Mutations in a minibinder against HypA

The target was the hydrogenase maturation factor HypA from Actinomycetes.

Target sequence: MHEFGVAAGVLDLVEARAAGRPVRAVRLHVGALHRLDRDVFDTAFALMAEGGVADGAEIEVVEVAVTVRCACGATTTADELVVACGRCHAHDLELLAGDDLVLESITVTDTPTAQEVG

Starting binder sequence: PSEREARRLLDRLTAELAAELGTPERQQMFIDLMAEPMVRLRAVRILMENPEEGIRIVREFMGLFAQ

Co-folded model of the target and the binder:
Amino acid sequence: MHEFGVAAGVLDLVEARAAGRPVRAVRLHVGALHRLDRDVFDTAFALMAEGGVADGAEIEVVEVAVTVRCACGATTTADELVVACGRCHAHDLELLAGDDLVLESITVTDTPTAQEVG
Amino acid sequence: PSEREARRLLDRLTAELAAELGTPERQQMFIDLMAEPMVRLRAVRILMENPEEGIRIVREFMGLFAQ
Repeated sequence: MHEFGVAAGVLDLVEARAAGRPVRAVRLHVGALHRLDRDVFDTAFALMAEGGVADGAEIEVVEVAVTVRCACGATTTADELVVACGRCHAHDLELLAGDDLVLESITVTDTPTAQEVG
Repeated sequence: PSEREARRLLDRLTAELAAELGTPERQQMFIDLMAEPMVRLRAVRILMENPEEGIRIVREFMGLFAQ
């Protein structure tokens, strides 16, 4: 399943960036061309994260729309593959956005508050 | 264990757990999941670092195809 491979790769990046620190939240930018099933991805991530620094981390996924530019000057934006310019219907398009998968940030767990002042 | 030893363990573990699934279709689905490159790479790494945890994770993956 595509989502399991994506989750494994994301977890590798998260763990490298965490450098051993507990992670409570992860923010991803996912281009719409990935067509990521969110429920399947969340299941894969949770299973693979068990027992590690990202165990129980919340995942925020920001979908990035497909944006293409045409030689006519128009841009076309959609949540799926764009094969023709929305203005002139030409097929020679430059992809500007929608194909990336980026680990934007992680949030590590703060230092626990001590009850005793030493 | 070494990376080679962890790969052998993963292959053996996958075959043993697949045999617990009730249909050849379910067996093949589980085998295919464990063969996906990024899944396999991560499973091998976990088995090298903590074999007990790696075994637990692979069993949980098998559970996705059990009733």

Every structure and change in binding described here was predicted by computation, and none was measured.

The first mutant carried E36I, in a binder loop. The starting design, which served as the reference, could not be placed reliably on the target, so the partners of its Glu36 were unknown. The mutation was predicted to impair binding. Placement remained uncertain with isoleucine, leaving no contacts to explain why.

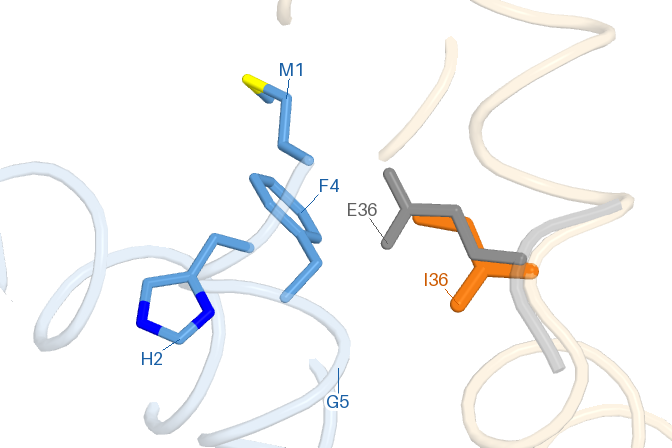
E36I near target Met1, His2, Phe4 and Gly5, with the old side chain in gray, the new one in orange and target residues in blue. Each close-up shows one of several predicted models, with close polar atoms joined by dashes; the text goes by what most predictions agree on, which may be fewer bonds.

R45Y put an aromatic ring in place of Arg45, on the binder's third helix, where contacts were likewise undefined. This mutant was a poorer predicted binder. It had no dependable binding mode either, though the lost positive charge may have mattered.

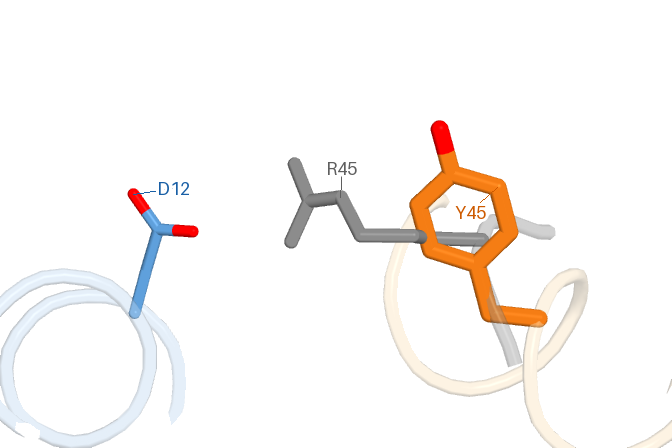
R45Y beside target Asp12.

On the binder's fourth helix, E60N exchanged Glu60, which had no assignable partner, for a shorter, neutral amide. Predicted binding was essentially unchanged. Removing this charge was not enough to settle the binder on the target.

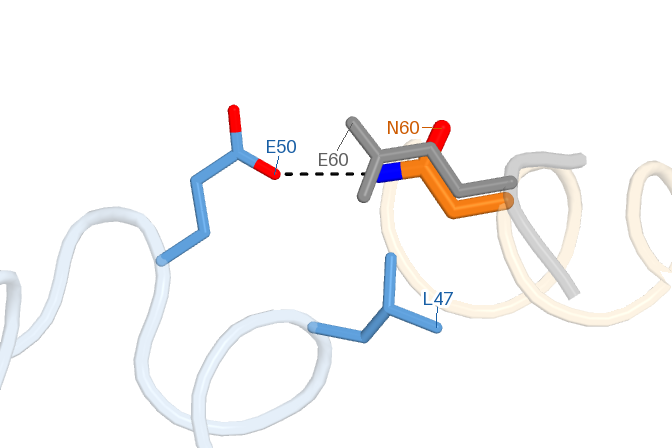
E60N with target Leu47 and Glu50.

R42V replaced Arg42, on the third helix of the still unplaced binder, with a small branched side chain. It was expected to reduce affinity. Valine gave up both reach and charge, but the modelled complex was too uncertain to show whether either counted.

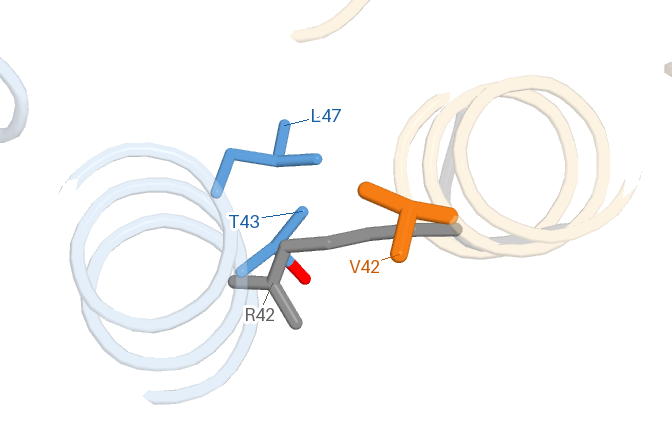
R42V near target Thr43 and Leu47, with the old binder superimposed on the new pose.

R42K kept a long, positive side chain at the same position. The result was expected to be a weaker binder. Again no reliable contacts emerged, although the outcome suggested that charge alone could not substitute for arginine.

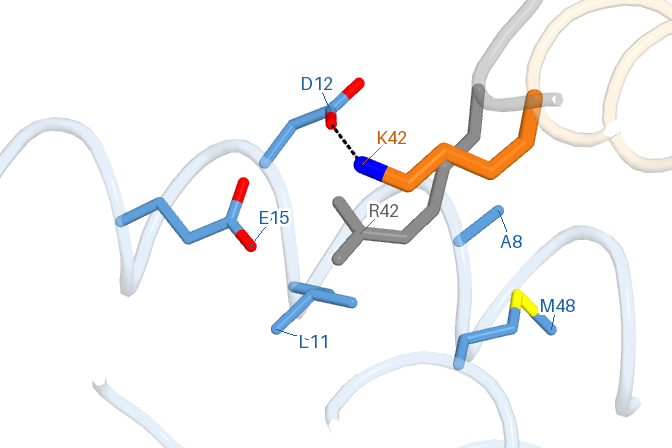
R42K among target Ala8, Leu11, Asp12, Glu15 and Met48.

R45E reversed the charge of binder Arg45, whose partners were still unknown. The reversal was predicted to diminish binding, and the starting design remained the reference. The complex stayed ill defined, but glutamate and tyrosine together hinted at a preference for positive charge here.

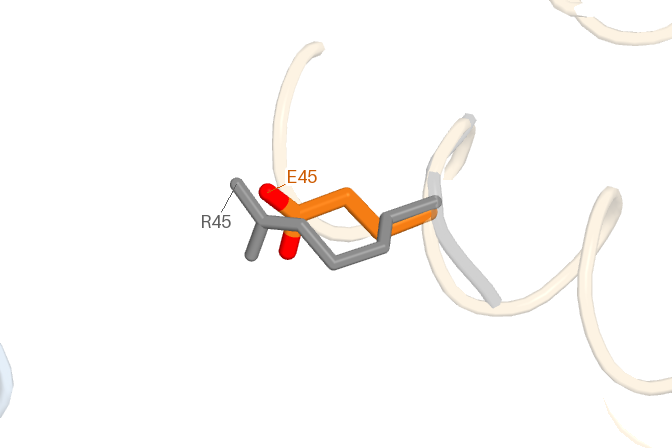
R45E, with the old binder superimposed on the new pose and no target residue near enough to draw.

E53R made the opposite reversal on the fourth helix, where Glu53 had no established contacts. It was predicted to boost binding greatly, and this mutant became the reference. The binder now took a well-defined position, with Arg53 hydrogen bonding to the backbone of target Met48 and Glu50 and resting against Gly51. This stretch of the target passes from a helix into a loop, where free carbonyl oxygens would plausibly welcome arginine's hydrogen bond donors and repel a carboxylate.

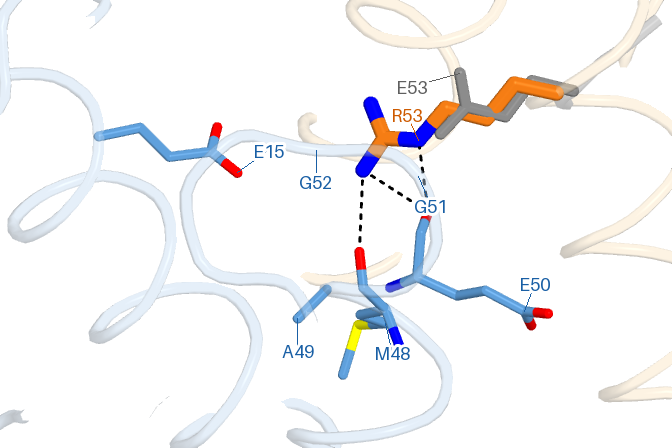
E53R with target Glu15 and the stretch from Met48 to Gly52.

One helical turn along, R56Y replaced binder Arg56, which only grazed target Glu50. The mutant was a poorer predicted binder. Tyrosine made the same marginal contact, and binder Glu60 no longer lay close to the like charge of target Glu50. Neither observation explained the decline.

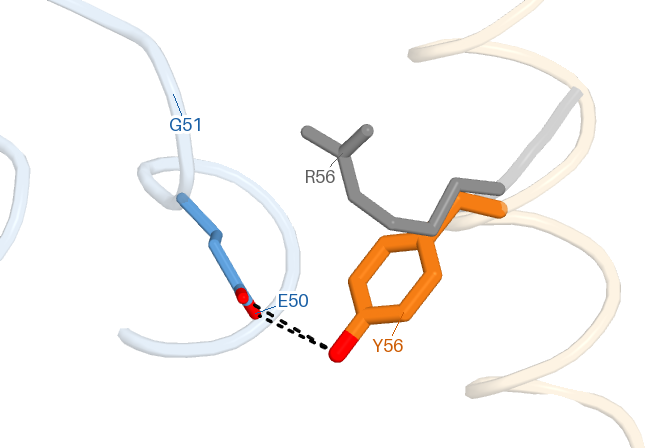
R56Y beside target Glu50 and Gly51.

E60P introduced proline where binder Glu60 lay against target Leu47 and near the negative Glu50. A large reduction in affinity was expected. Pro60 still met Leu47, but binder Arg53 lost its hydrogen bond to the backbone of target Met48. Proline lacks the amide hydrogen that a helix needs, and probably distorted the helix carrying Arg53.

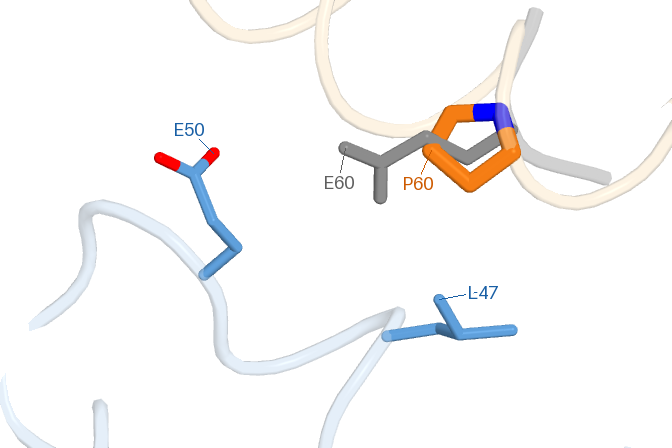
E60P with target Leu47 and Glu50.

R42M changed a residue whose role could now be seen. Binder Arg42 packed against target Ala8, Leu11 and Met48, formed salt bridges with Asp12 and Glu15, and hydrogen bonded to the Met48 backbone. Methionine was predicted to impair binding severely, and the binder could no longer be placed with confidence. Valine, lysine and methionine all lack the branched, charged guanidinium group, which likely let arginine hold several polar partners at once.

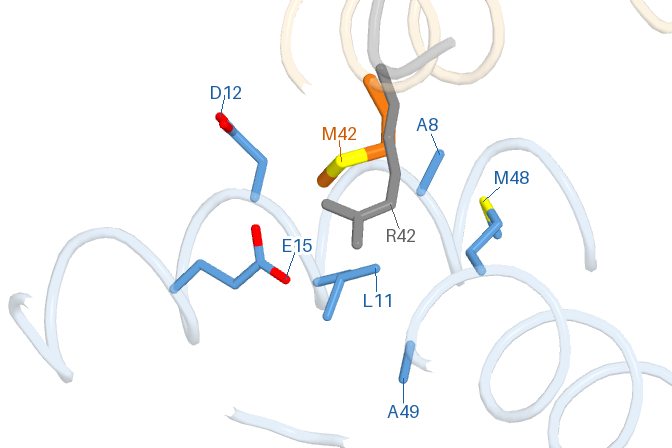
R42M among target Ala8, Leu11, Asp12, Glu15 and Met48.

L64E put a carboxylate on the fourth helix where Leu64 nestled against target Phe4 and Leu47. This was expected to be a far weaker binder. Its position on the target became uncertain, presumably because burying a charge against two nonpolar side chains is costly.

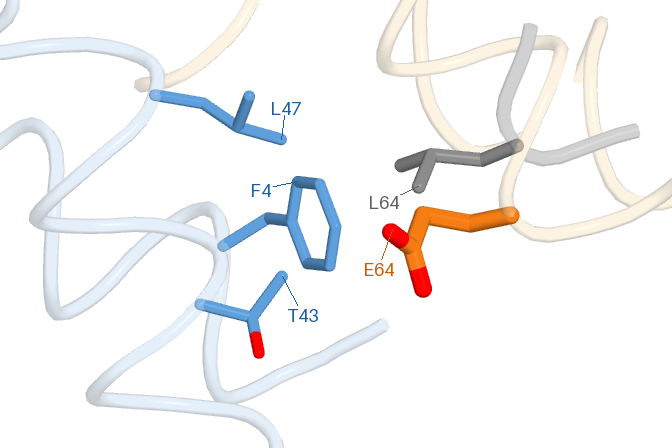
L64E facing target Phe4, Thr43 and Leu47.

E60G removed the side chain of binder Glu60, which leaned on target Leu47 close to Glu50. The mutation was expected to enhance affinity and joined E53R in the reference. Gly60 scarcely reached Leu47, while binder Ile57 gained packing against target Met48. Relief of charge repulsion and room for a closer fit may both have helped. Asparagine had also removed the charge, without benefit, but it is larger and was tried before Arg53 was present.

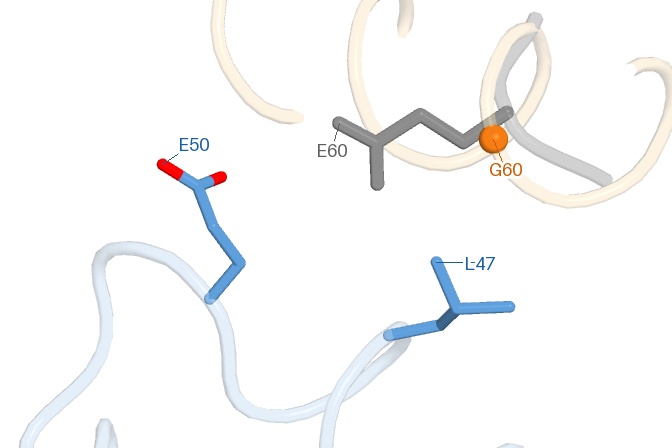
E60G with target Leu47 and Glu50.

E36R reversed the charge of Glu36 in the binder loop, which lay against target Met1 and hydrogen bonded to its backbone. Arginine here was predicted to diminish binding. It only brushed target Met1 and His2, and the hydrogen bond was gone. A positive charge may be unwelcome so near the target's amino terminus.

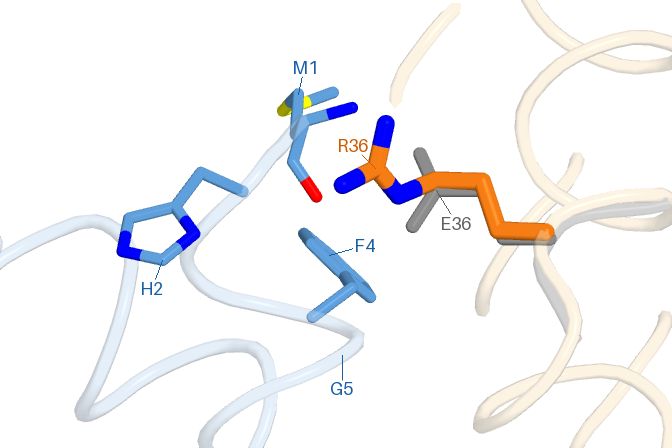
E36R near target Met1, His2, Phe4 and Gly5.

E36D shortened that same partner of target Met1 while keeping it acidic. Expected affinity hardly moved, and Glu36 was retained. Aspartate also lacked the hydrogen bond and merely skimmed target Met1 and Gly5. Set beside isoleucine and arginine, this suggested that negative charge mattered more than that particular bond.

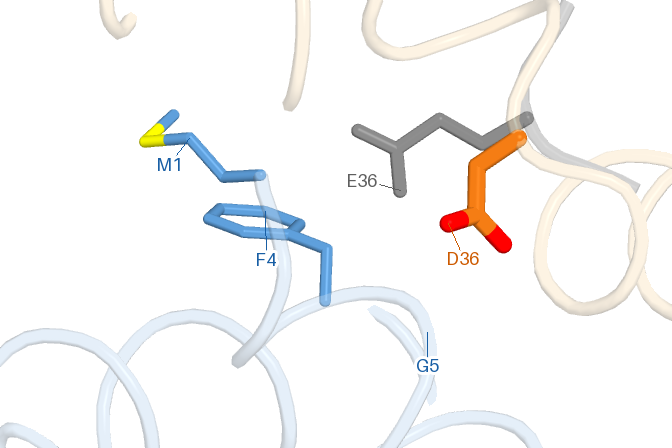
E36D near target Met1, Phe4 and Gly5.

R53E restored glutamate where binder Arg53 bonded to the backbone of target Met48 and Glu50 and packed against Gly51. The mutant was a much poorer predicted binder. Glu53 made only glancing contact with target Glu50 and Gly51, supporting the idea that this site called for a positively charged hydrogen bond donor.

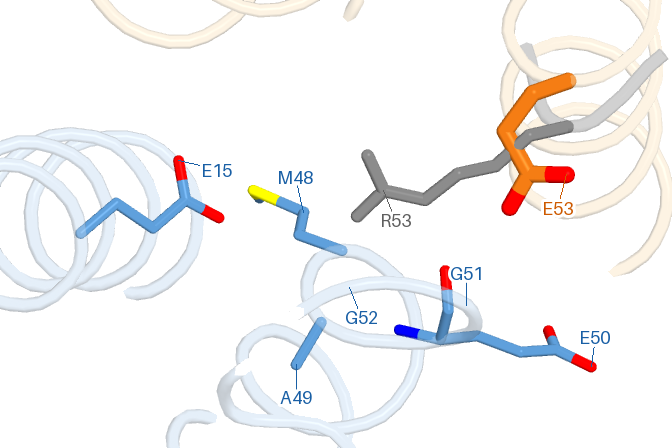
R53E with target Glu15 and the stretch from Met48 to Gly52.

E49G stripped the side chain from Glu49, a residue on the binder's third helix with no persistent target contact. Predicted binding stayed about level, and the mutation was not kept. Glycine made no lasting contact either, so the interface probably had little to gain or lose here.

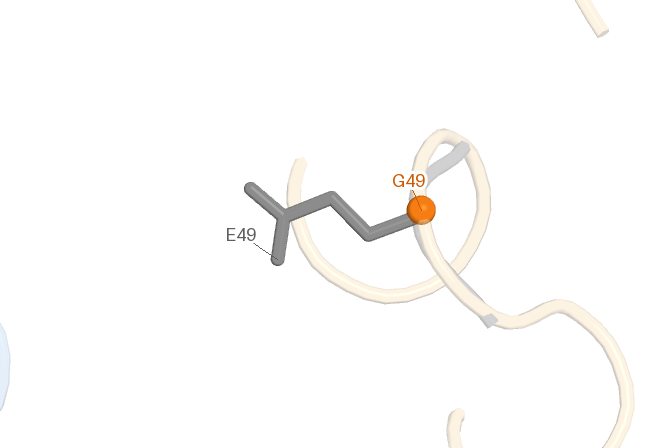
E49G, with no target residue near enough to draw.

F61I placed a smaller, branched hydrophobic residue on the fourth helix, where Phe61 pressed against target Phe4, Leu47 and Met48. It was predicted to improve binding and was carried into the reference. Ile61 kept the packing with Phe4 and Leu47 but not with Met48. Isoleucine may have fitted the space more comfortably, though the contacts alone did not account for the gain.

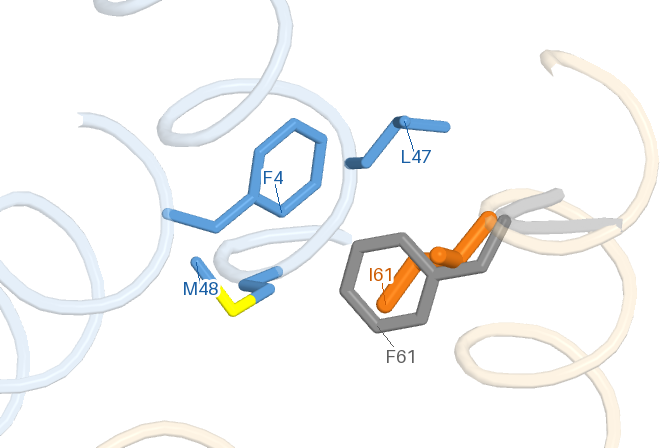
F61I facing target Phe4, Leu47 and Met48.

R45K substituted lysine for binder Arg45, which formed a salt bridge with target Asp12. The mutant was an equivalent predicted binder, so the reference stood. Lys45 paired with both Asp12 and Glu15 of the target. Given the tyrosine and glutamate results, this position seemed to need a positive charge, which either residue could supply.

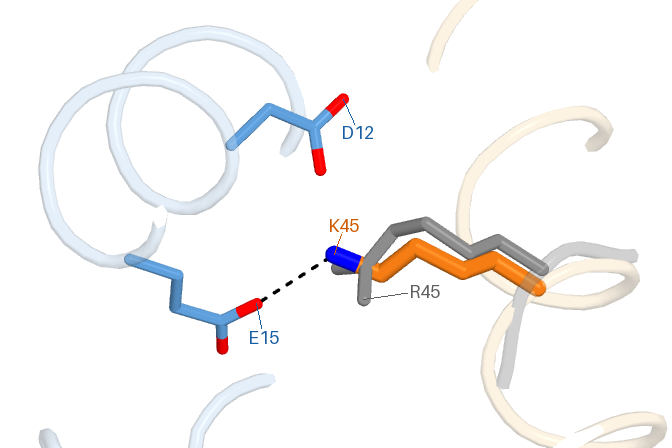
R45K beside target Asp12 and Glu15.

The best design overall combined E53R, E60G and F61I. It was expected to be a far stronger binder than the starting design, and its interface was modelled with confidence.

Final binder sequence: PSEREARRLLDRLTAELAAELGTPERQQMFIDLMAEPMVRLRAVRILMENPERGIRIVRGIMGLFAQ

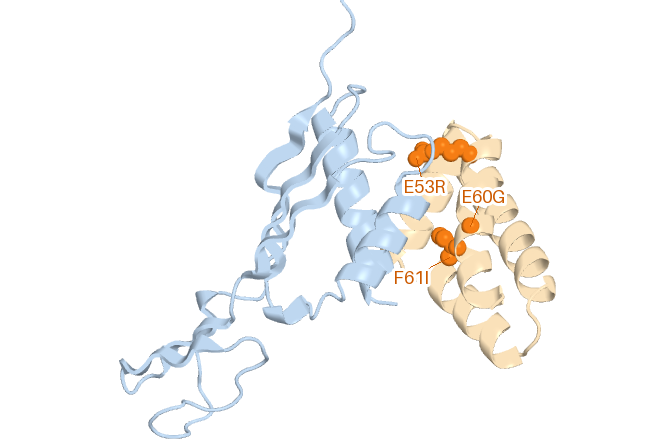
The final complex, with the target in pale blue, the binder in pale orange and the side chains that differ from the start as orange spheres.

For this target, the predictions favored two arginine anchors on the binder. Arg42 linked target Asp12 and Glu15 to the Met48 backbone, and even lysine was no substitute in the starting design. Arg53 bonded to the target backbone at Met48, Ala49 and Glu50 in the final model. Further positive charges met the target's acids, with arginine or lysine at binder position 45 pairing with Asp12, and binder Arg56 with Glu50.

The models also favored nonpolar side chains over the target's hydrophobic patch. Binder Ile61 and Leu64 covered target Phe4 and Leu47, and binder Ile57 covered Met48, while binder Leu33, Met38, Val39 and Phe65 gathered around target Met1, Phe4 and Gly5. Among the residues tried, glycine did best at binder position 60 and an acid at position 36. The predictions argued against glutamate at binder positions 45, 53 or 64, tyrosine at 45 or 56, proline at 60, and giving up the arginine at 42.